# Nanobody replacements against a Bacillaceae DUF7147 protein

The starting design is a 117-residue nanobody (VHH) directed at a DUF7147 domain-containing protein from Bacillaceae. Every structure and binding outcome described here is computed, and none is measured.

Target sequence: MNQRVIKLGNGYADFFELMELAVTNQSRLIACFQLETLDDRISLGIVLKPAKHPSTFMPIYLCLEGFKRDSKRVHQFQEFANQEGHTLHTVAVKPLNLFYDDEQYARYLIGLLRSQRVLPPMG

Starting nanobody: EVQLVESGGGLVQPGGSLRLSCVGSGRLDTNYSLGWYRQAPGQEPEFLARIARDGGTNYADSVKGRFTISRDLAKSTVYLQMDYLKPEDTAVYYCNAYDFREMKYAWGQGTQVTVSS

Numbering runs sequentially along each chain, without an antibody scheme. The nanobody lies across helical target residues and the loop at N25 to S27. In CDR3, Y98 rests against target V23 and F80, F100 covers F16, M19, E20 and V23, and M103 reaches F15, F16, M19 and Q76. Nanobody Y105 lies along target F80, Q83 and E84, hydrogen bonding to E84.

In CDR2, R50 hydrogen bonds to target Q26 and the V23 backbone, R53 forms a salt bridge with E20, and N58 bonds to S27. From the framework, Y37 bonds to target Q26 and E84, while F47 leans against Q26 and S27.

Each step makes its replacements in the nanobody's best version so far, called the parent.

## Y59H and Y98K

Y59H with Y98K is predicted to destabilize the complex severely, so the parent stays. No reliable pose emerges. Y59 only grazes target S27, but Y98 sits against V23 and F80, where lysine would probably bring an uncompensated charge into a hydrophobic patch.

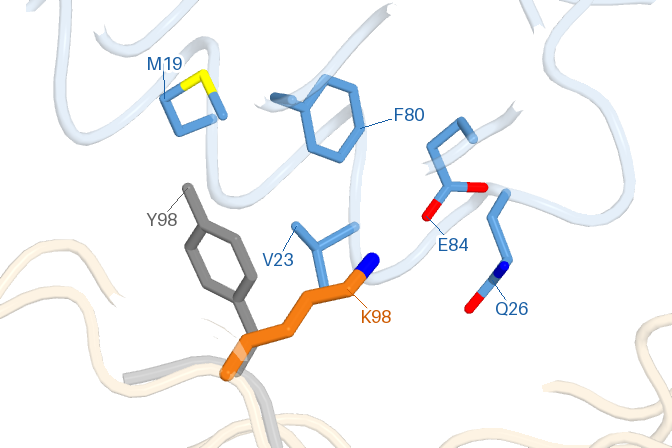
Y98K overlaid on the parent's pose, with the old side chain gray, the new one orange and target M19, V23, Q26, F80 and E84 blue. Dashes in these pictures mark polar contacts in a single prediction; the discussion ignores those that don't recur across predictions.

## L34P and Y98W

With L34P and Y98W, the modelled interface improves, and both are carried forward. Tryptophan keeps target V23 and F80 and extends to M19, although nanobody F100 loses M19 and V23. The larger ring plausibly suits this nonpolar surface. Position 34 in CDR1 has no stable target contact before or after, but an indirect effect of proline remains possible.

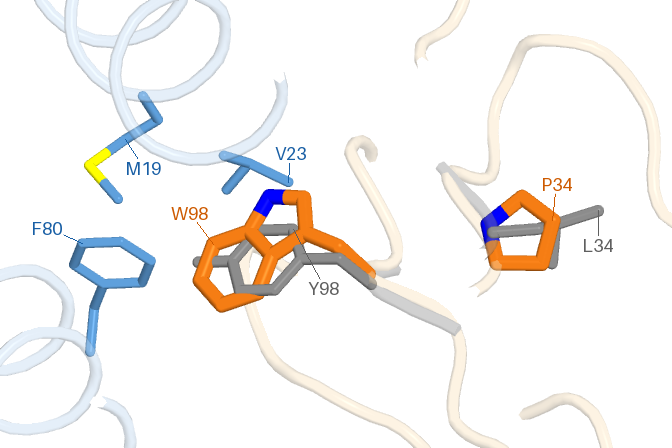
Y98W and L34P, shown with target M19, V23 and F80.

## R50F and R53H

Introducing R50F and R53H is expected to reduce affinity sharply, and the pair is dropped. The variant has no dependable placement. Phenylalanine cannot reproduce R50's hydrogen bond to target Q26, and the shorter, mostly neutral histidine is a poor substitute in the E20 salt bridge. Either loss could matter.

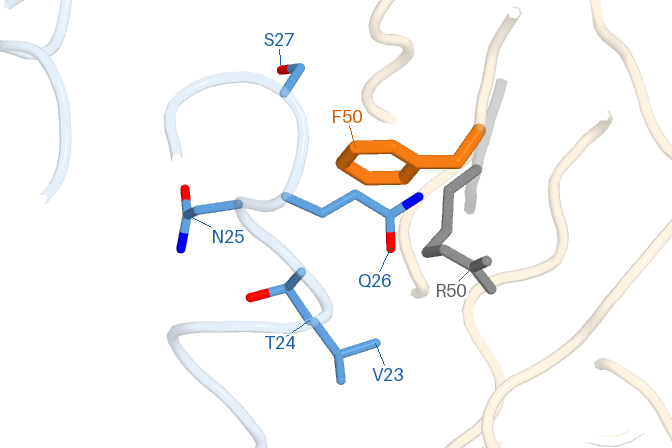
R50F beside target V23, T24, N25, Q26 and S27.

## R50K and Y105F

The modelled interaction gets much weaker with R50K and Y105F, leaving the parent in place. The binding pose becomes uncertain. Lysine retains the charge but lacks the flat guanidinium group that arginine offers target Q26, while phenylalanine lacks the hydroxyl for bonding to E84. This step cannot separate the effects.

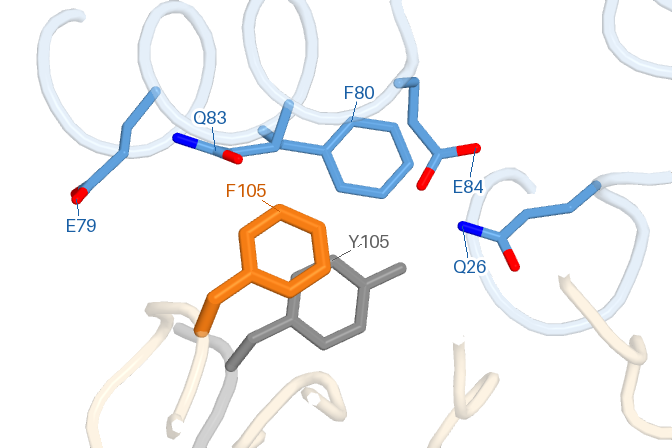
Y105F with target Q26, E79, F80, Q83 and E84.

## R50D and R53N

Together, R50D and R53N are predicted to diminish binding greatly, so neither is kept. No convincing arrangement is found. Both new side chains are much shorter than arginine, which probably puts target Q26 and E20 out of reach, and asparagine cannot form a salt bridge.

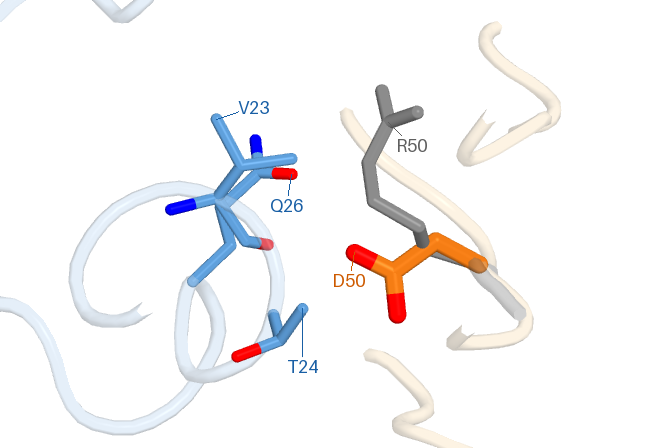
R50D superimposed on the parent's pose, near target V23, T24 and Q26.

## R50E and Y105F

Pairing R50E with Y105F makes the modelled interface deteriorate badly, and the parent is retained. Again the pose is unresolved. Glutamate reverses the charge next to target V23 and Q26 and removes arginine's hydrogen bond donors. Because Y105F also accompanied R50K, it remains a possible cause of both results.

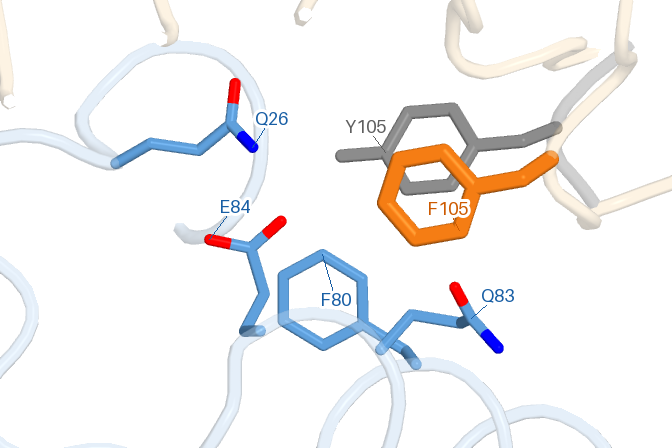
Y105F among target Q26, F80, Q83 and E84.

## R53D and E102K

R53D plus E102K is expected to reduce affinity, and both are discarded. Aspartate gives up target F16 and the E20 salt bridge, merely brushing T24. In CDR3, E102's backbone hydrogen bond to target Q76 gives way to a glancing contact from lysine.

The nanobody shifts, possibly because the aspartate repels target E20. Its Y32, S33 and Y37 find new contacts with target T24, Q26 and the Q83 backbone, respectively, but Y37 loses its original bonds and F47 leaves Q26.

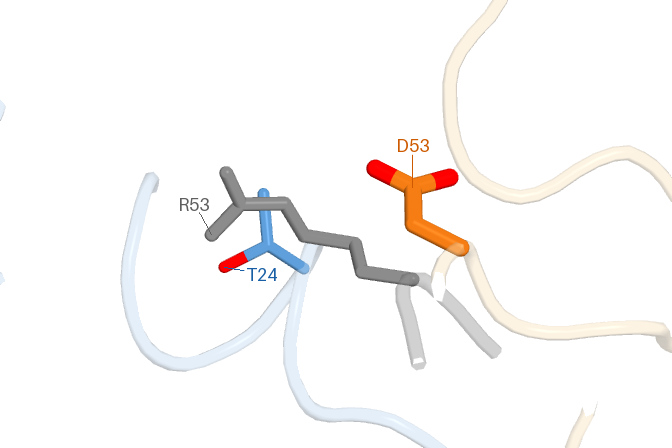
R53D near target T24, with the parent laid onto the new pose.

## N58I and W98F

N58I and W98F are predicted to boost binding, and this variant becomes the parent. Isoleucine trades the hydrogen bond to target S27 for packing against T24. F98 holds target V23 and F80 but releases M19, while nanobody F100 regains M19 and V23. The smaller ring may let these neighbours share the patch better, though neither replacement is isolated.

Elsewhere, nanobody Y105 gains a backbone hydrogen bond to target Q83, Y37 loses its bond to E84, and A52 leaves T24.

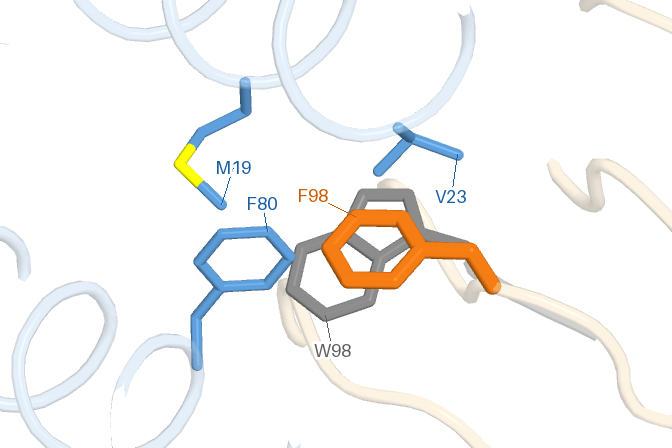
W98F against target M19, V23 and F80.

## R50K and F98Y

Combining R50K with F98Y is predicted to destabilize the complex strongly, so the parent stands. There is no trustworthy pose to inspect. Tyrosine adds a hydroxyl near target V23 and F80, but the starting design accommodated that residue. Suspicion therefore falls more on lysine, which apparently cannot stand in for arginine at target Q26.

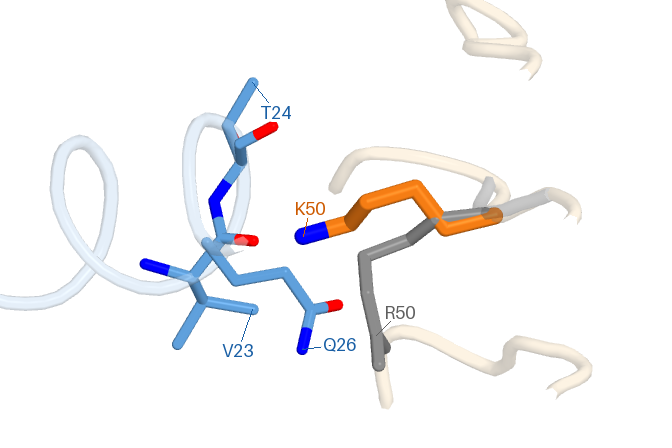
R50K placed on the parent's pose, with target V23, T24 and Q26.

## I58D and Y105F

The modelled interaction gets stronger with I58D and Y105F, and both enter the parent. Aspartate leaves target T24 and nestles against N25 and S27, hydrogen bonding to the S27 side chain and the backbone of Q26 and S27. A carboxylate is well suited to accepting bonds from a loop's amide groups.

F105 still lies along target F80, Q83 and E84, without tyrosine's hydrogen bonds. Nanobody Y37 recovers its bond to E84, F47 regains S27 and A52 regains T24, while F100 loses M19. Since Y105F is tolerated here, the earlier losses with it probably owe more to replacing R50.

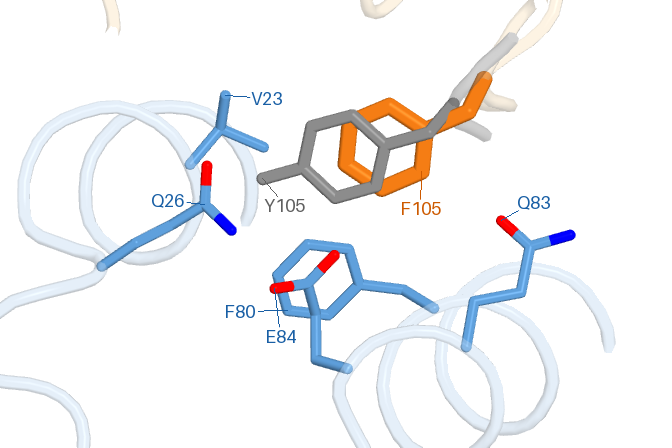
Y105F surrounded by target V23, Q26, F80, Q83 and E84.

## D58N and F105G

D58N with F105G is expected to lower affinity substantially and is set aside. Asparagine keeps hydrogen bonds to target S27 but loses the Q26 backbone bond and the close fit against the loop. Glycine removes the ring covering target F80, Q83 and E84, leaving only a faint touch with Q83. Both sides of the interface lose support.

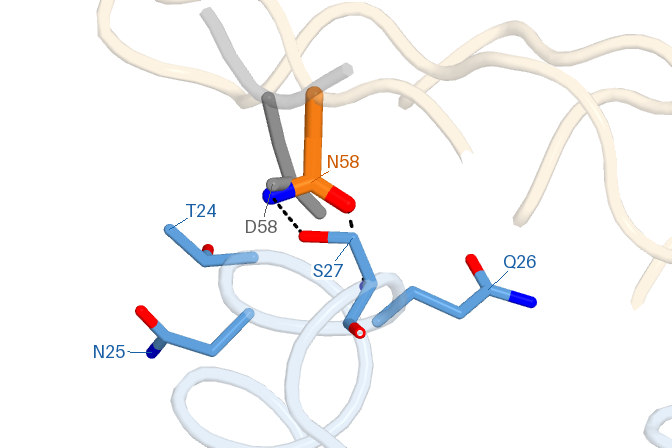
D58N at target T24, N25, Q26 and S27.

## D58F and Y59I

After D58F and Y59I, the modelled interface deteriorates markedly, so the parent is unchanged. Phenylalanine rests against target T24 but cannot supply aspartate's hydrogen bonds to the loop, the likeliest cost. Isoleucine loses Y59's marginal contact with target S27, and nanobody F105 slips off E84.

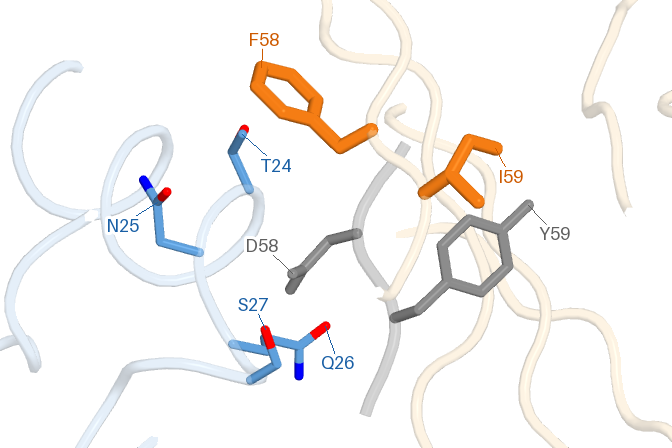
D58F and Y59I alongside target T24, N25, Q26 and S27.

## F100L and F105L

The replacements F100L and F105L are predicted to diminish binding drastically, and neither is retained. The nanobody has no well-defined pose. In the parent, F100 covers target F16, E20 and V23, and F105 covers F80, Q83 and E84. Leucine is also hydrophobic, so a broad, flat ring seems important at one or both positions.

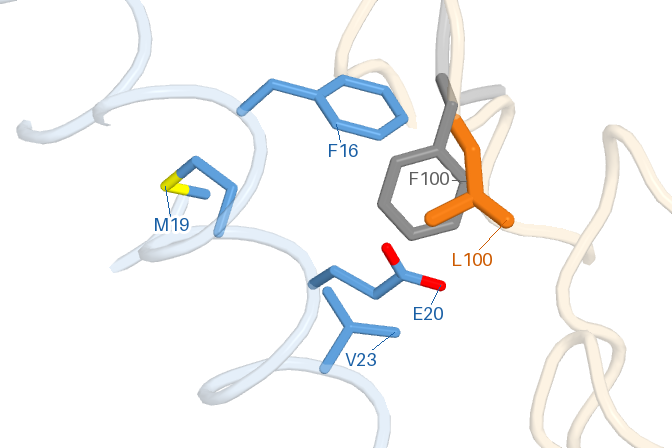
F100L with target F16, M19, E20 and V23.

## R53I and F98V

With R53I and F98V, the modelled interaction gets far weaker, and the parent remains. No credible pose is available. Isoleucine cannot pair with target E20, and valine is probably too short to fill F98's place against M19 and V23. Their separate contributions are unknown.

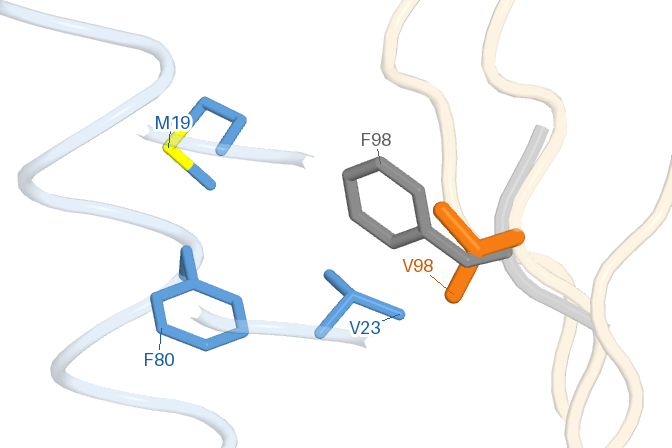
F98V near target M19, V23 and F80.

## D58N and F98Y

D58N alongside F98Y is predicted to destabilize the complex considerably, so both are dropped. Asparagine again bonds to target S27 without reaching the Q26 backbone, and tyrosine keeps V23 but loses M19. Neutralizing the aspartate and adding a hydroxyl at a nonpolar patch may both be costly, although these modest contact changes do not fully explain so large a drop.

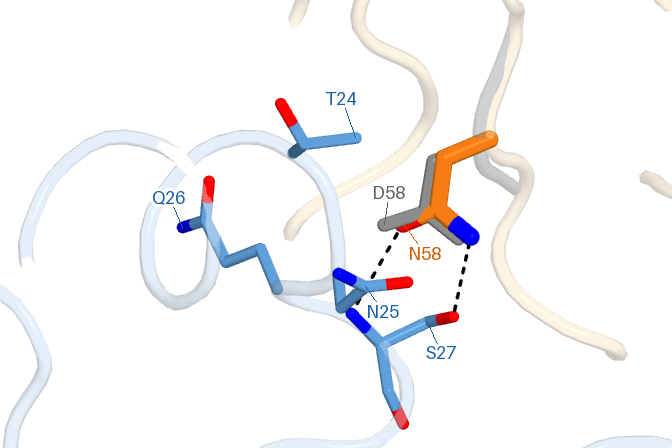
D58N next to target T24, N25, Q26 and S27.

## D58G and F105Y

Making D58G and F105Y is expected to reduce affinity, and the parent is kept. Glycine has no lasting contact with the target loop. Tyrosine restores its hydrogen bond to target E84 but no longer packs against it, and nanobody Y37 loses its own E84 bond. A new salt bridge from nanobody D61 to target K52 and renewed contact between F100 and M19 apparently do not compensate.

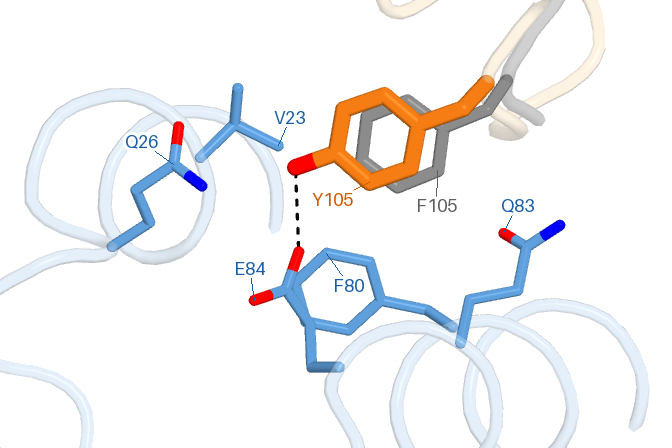
F105Y with target V23, Q26, F80, Q83 and E84.

## R50L and F98W

The modelled interface deteriorates sharply with R50L and F98W, which are not carried forward. Leucine touches target Q26 and S27 but loses V23 and the Q26 hydrogen bond. Tryptophan adds target F80 to M19 and V23.

The pose moves: nanobody S33 bonds to target Q26 and the V23 backbone, and R53 meets T24, while Y37 loses its hydrogen bonds and F47 leaves Q26. Tryptophan was accommodated earlier, so losing arginine is the likelier cause.

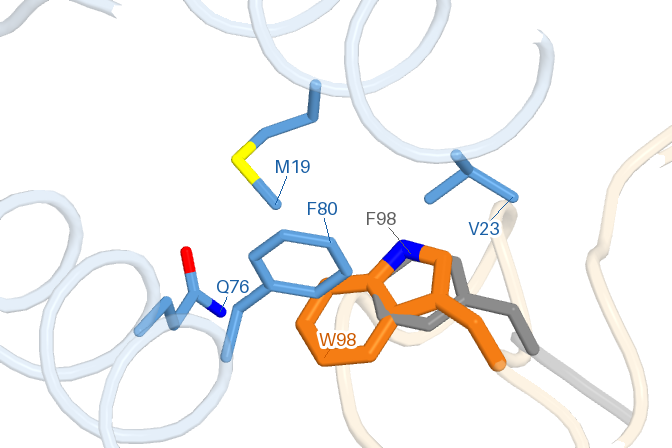
F98W beside target M19, V23, Q76 and F80.

## D58N and M103F

D58N combined with M103F is predicted to diminish binding, so the parent stays. Phenylalanine keeps methionine's contacts with target F15, F16, M19 and Q76 and adds Y12, while nanobody F100 regains M19. Asparagine again loses the target Q26 backbone bond and the snug loop fit. That loss may outweigh the extra packing, but M103F is never tested alone.

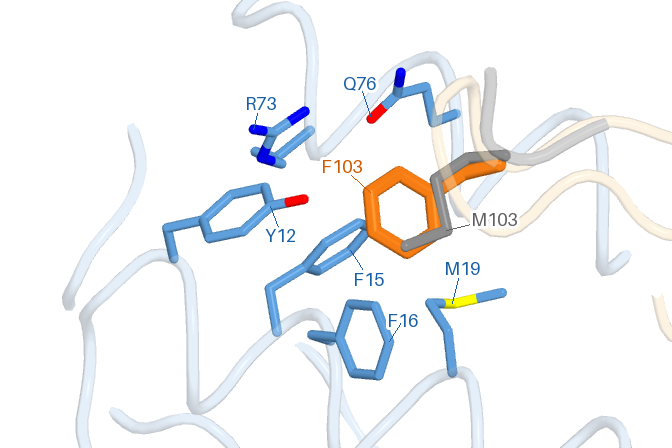
M103F among target Y12, F15, F16, M19, R73 and Q76.

## What the predictions favor for this target

The best design comes from the I58D and Y105F step and differs from the start by L34P, N58D, Y98F and Y105F. Its modelled interface is confident, and it is predicted to bind far better than the starting design.

Final nanobody: EVQLVESGGGLVQPGGSLRLSCVGSGRLDTNYSPGWYRQAPGQEPEFLARIARDGGTDYADSVKGRFTISRDLAKSTVYLQMDYLKPEDTAVYYCNAFDFREMKFAWGQGTQVTVSS

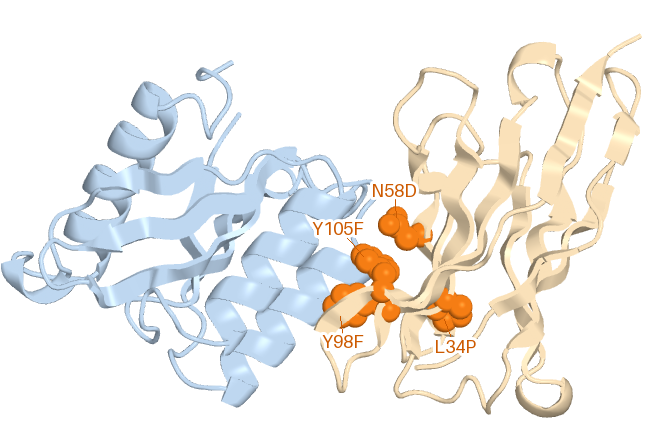
The final complex, with the target pale blue, the nanobody pale orange and side chains that differ from the start as orange spheres.

Over the target's helices, the predictions favor aromatic rings in CDR3: F98 against M19 and V23, F100 across F16, E20 and V23, and F105 along F80, Q83 and E84. Tryptophan also fits at 98. Nanobody M103 supplies hydrophobic cover near target F15, F16 and M19, with the E102 backbone bonding to Q76.

Around the target loop and acidic residues, they favor specific polar partners: nanobody R50 for Q26, R53 for E20, D58 for S27 and the loop backbone, and Y37 for Q26 and E84. Nanobody F47 and A52 add packing nearby. P34 is retained without a demonstrated role.

The predictions argue against replacing either arginine, even with lysine at 50, and against giving up D58. They also disfavor a charge at 98 and small or aliphatic substitutes for the CDR3 rings. Because every step changes a pair of residues, these preferences are inferences, firmest where the same pattern recurs with different partners.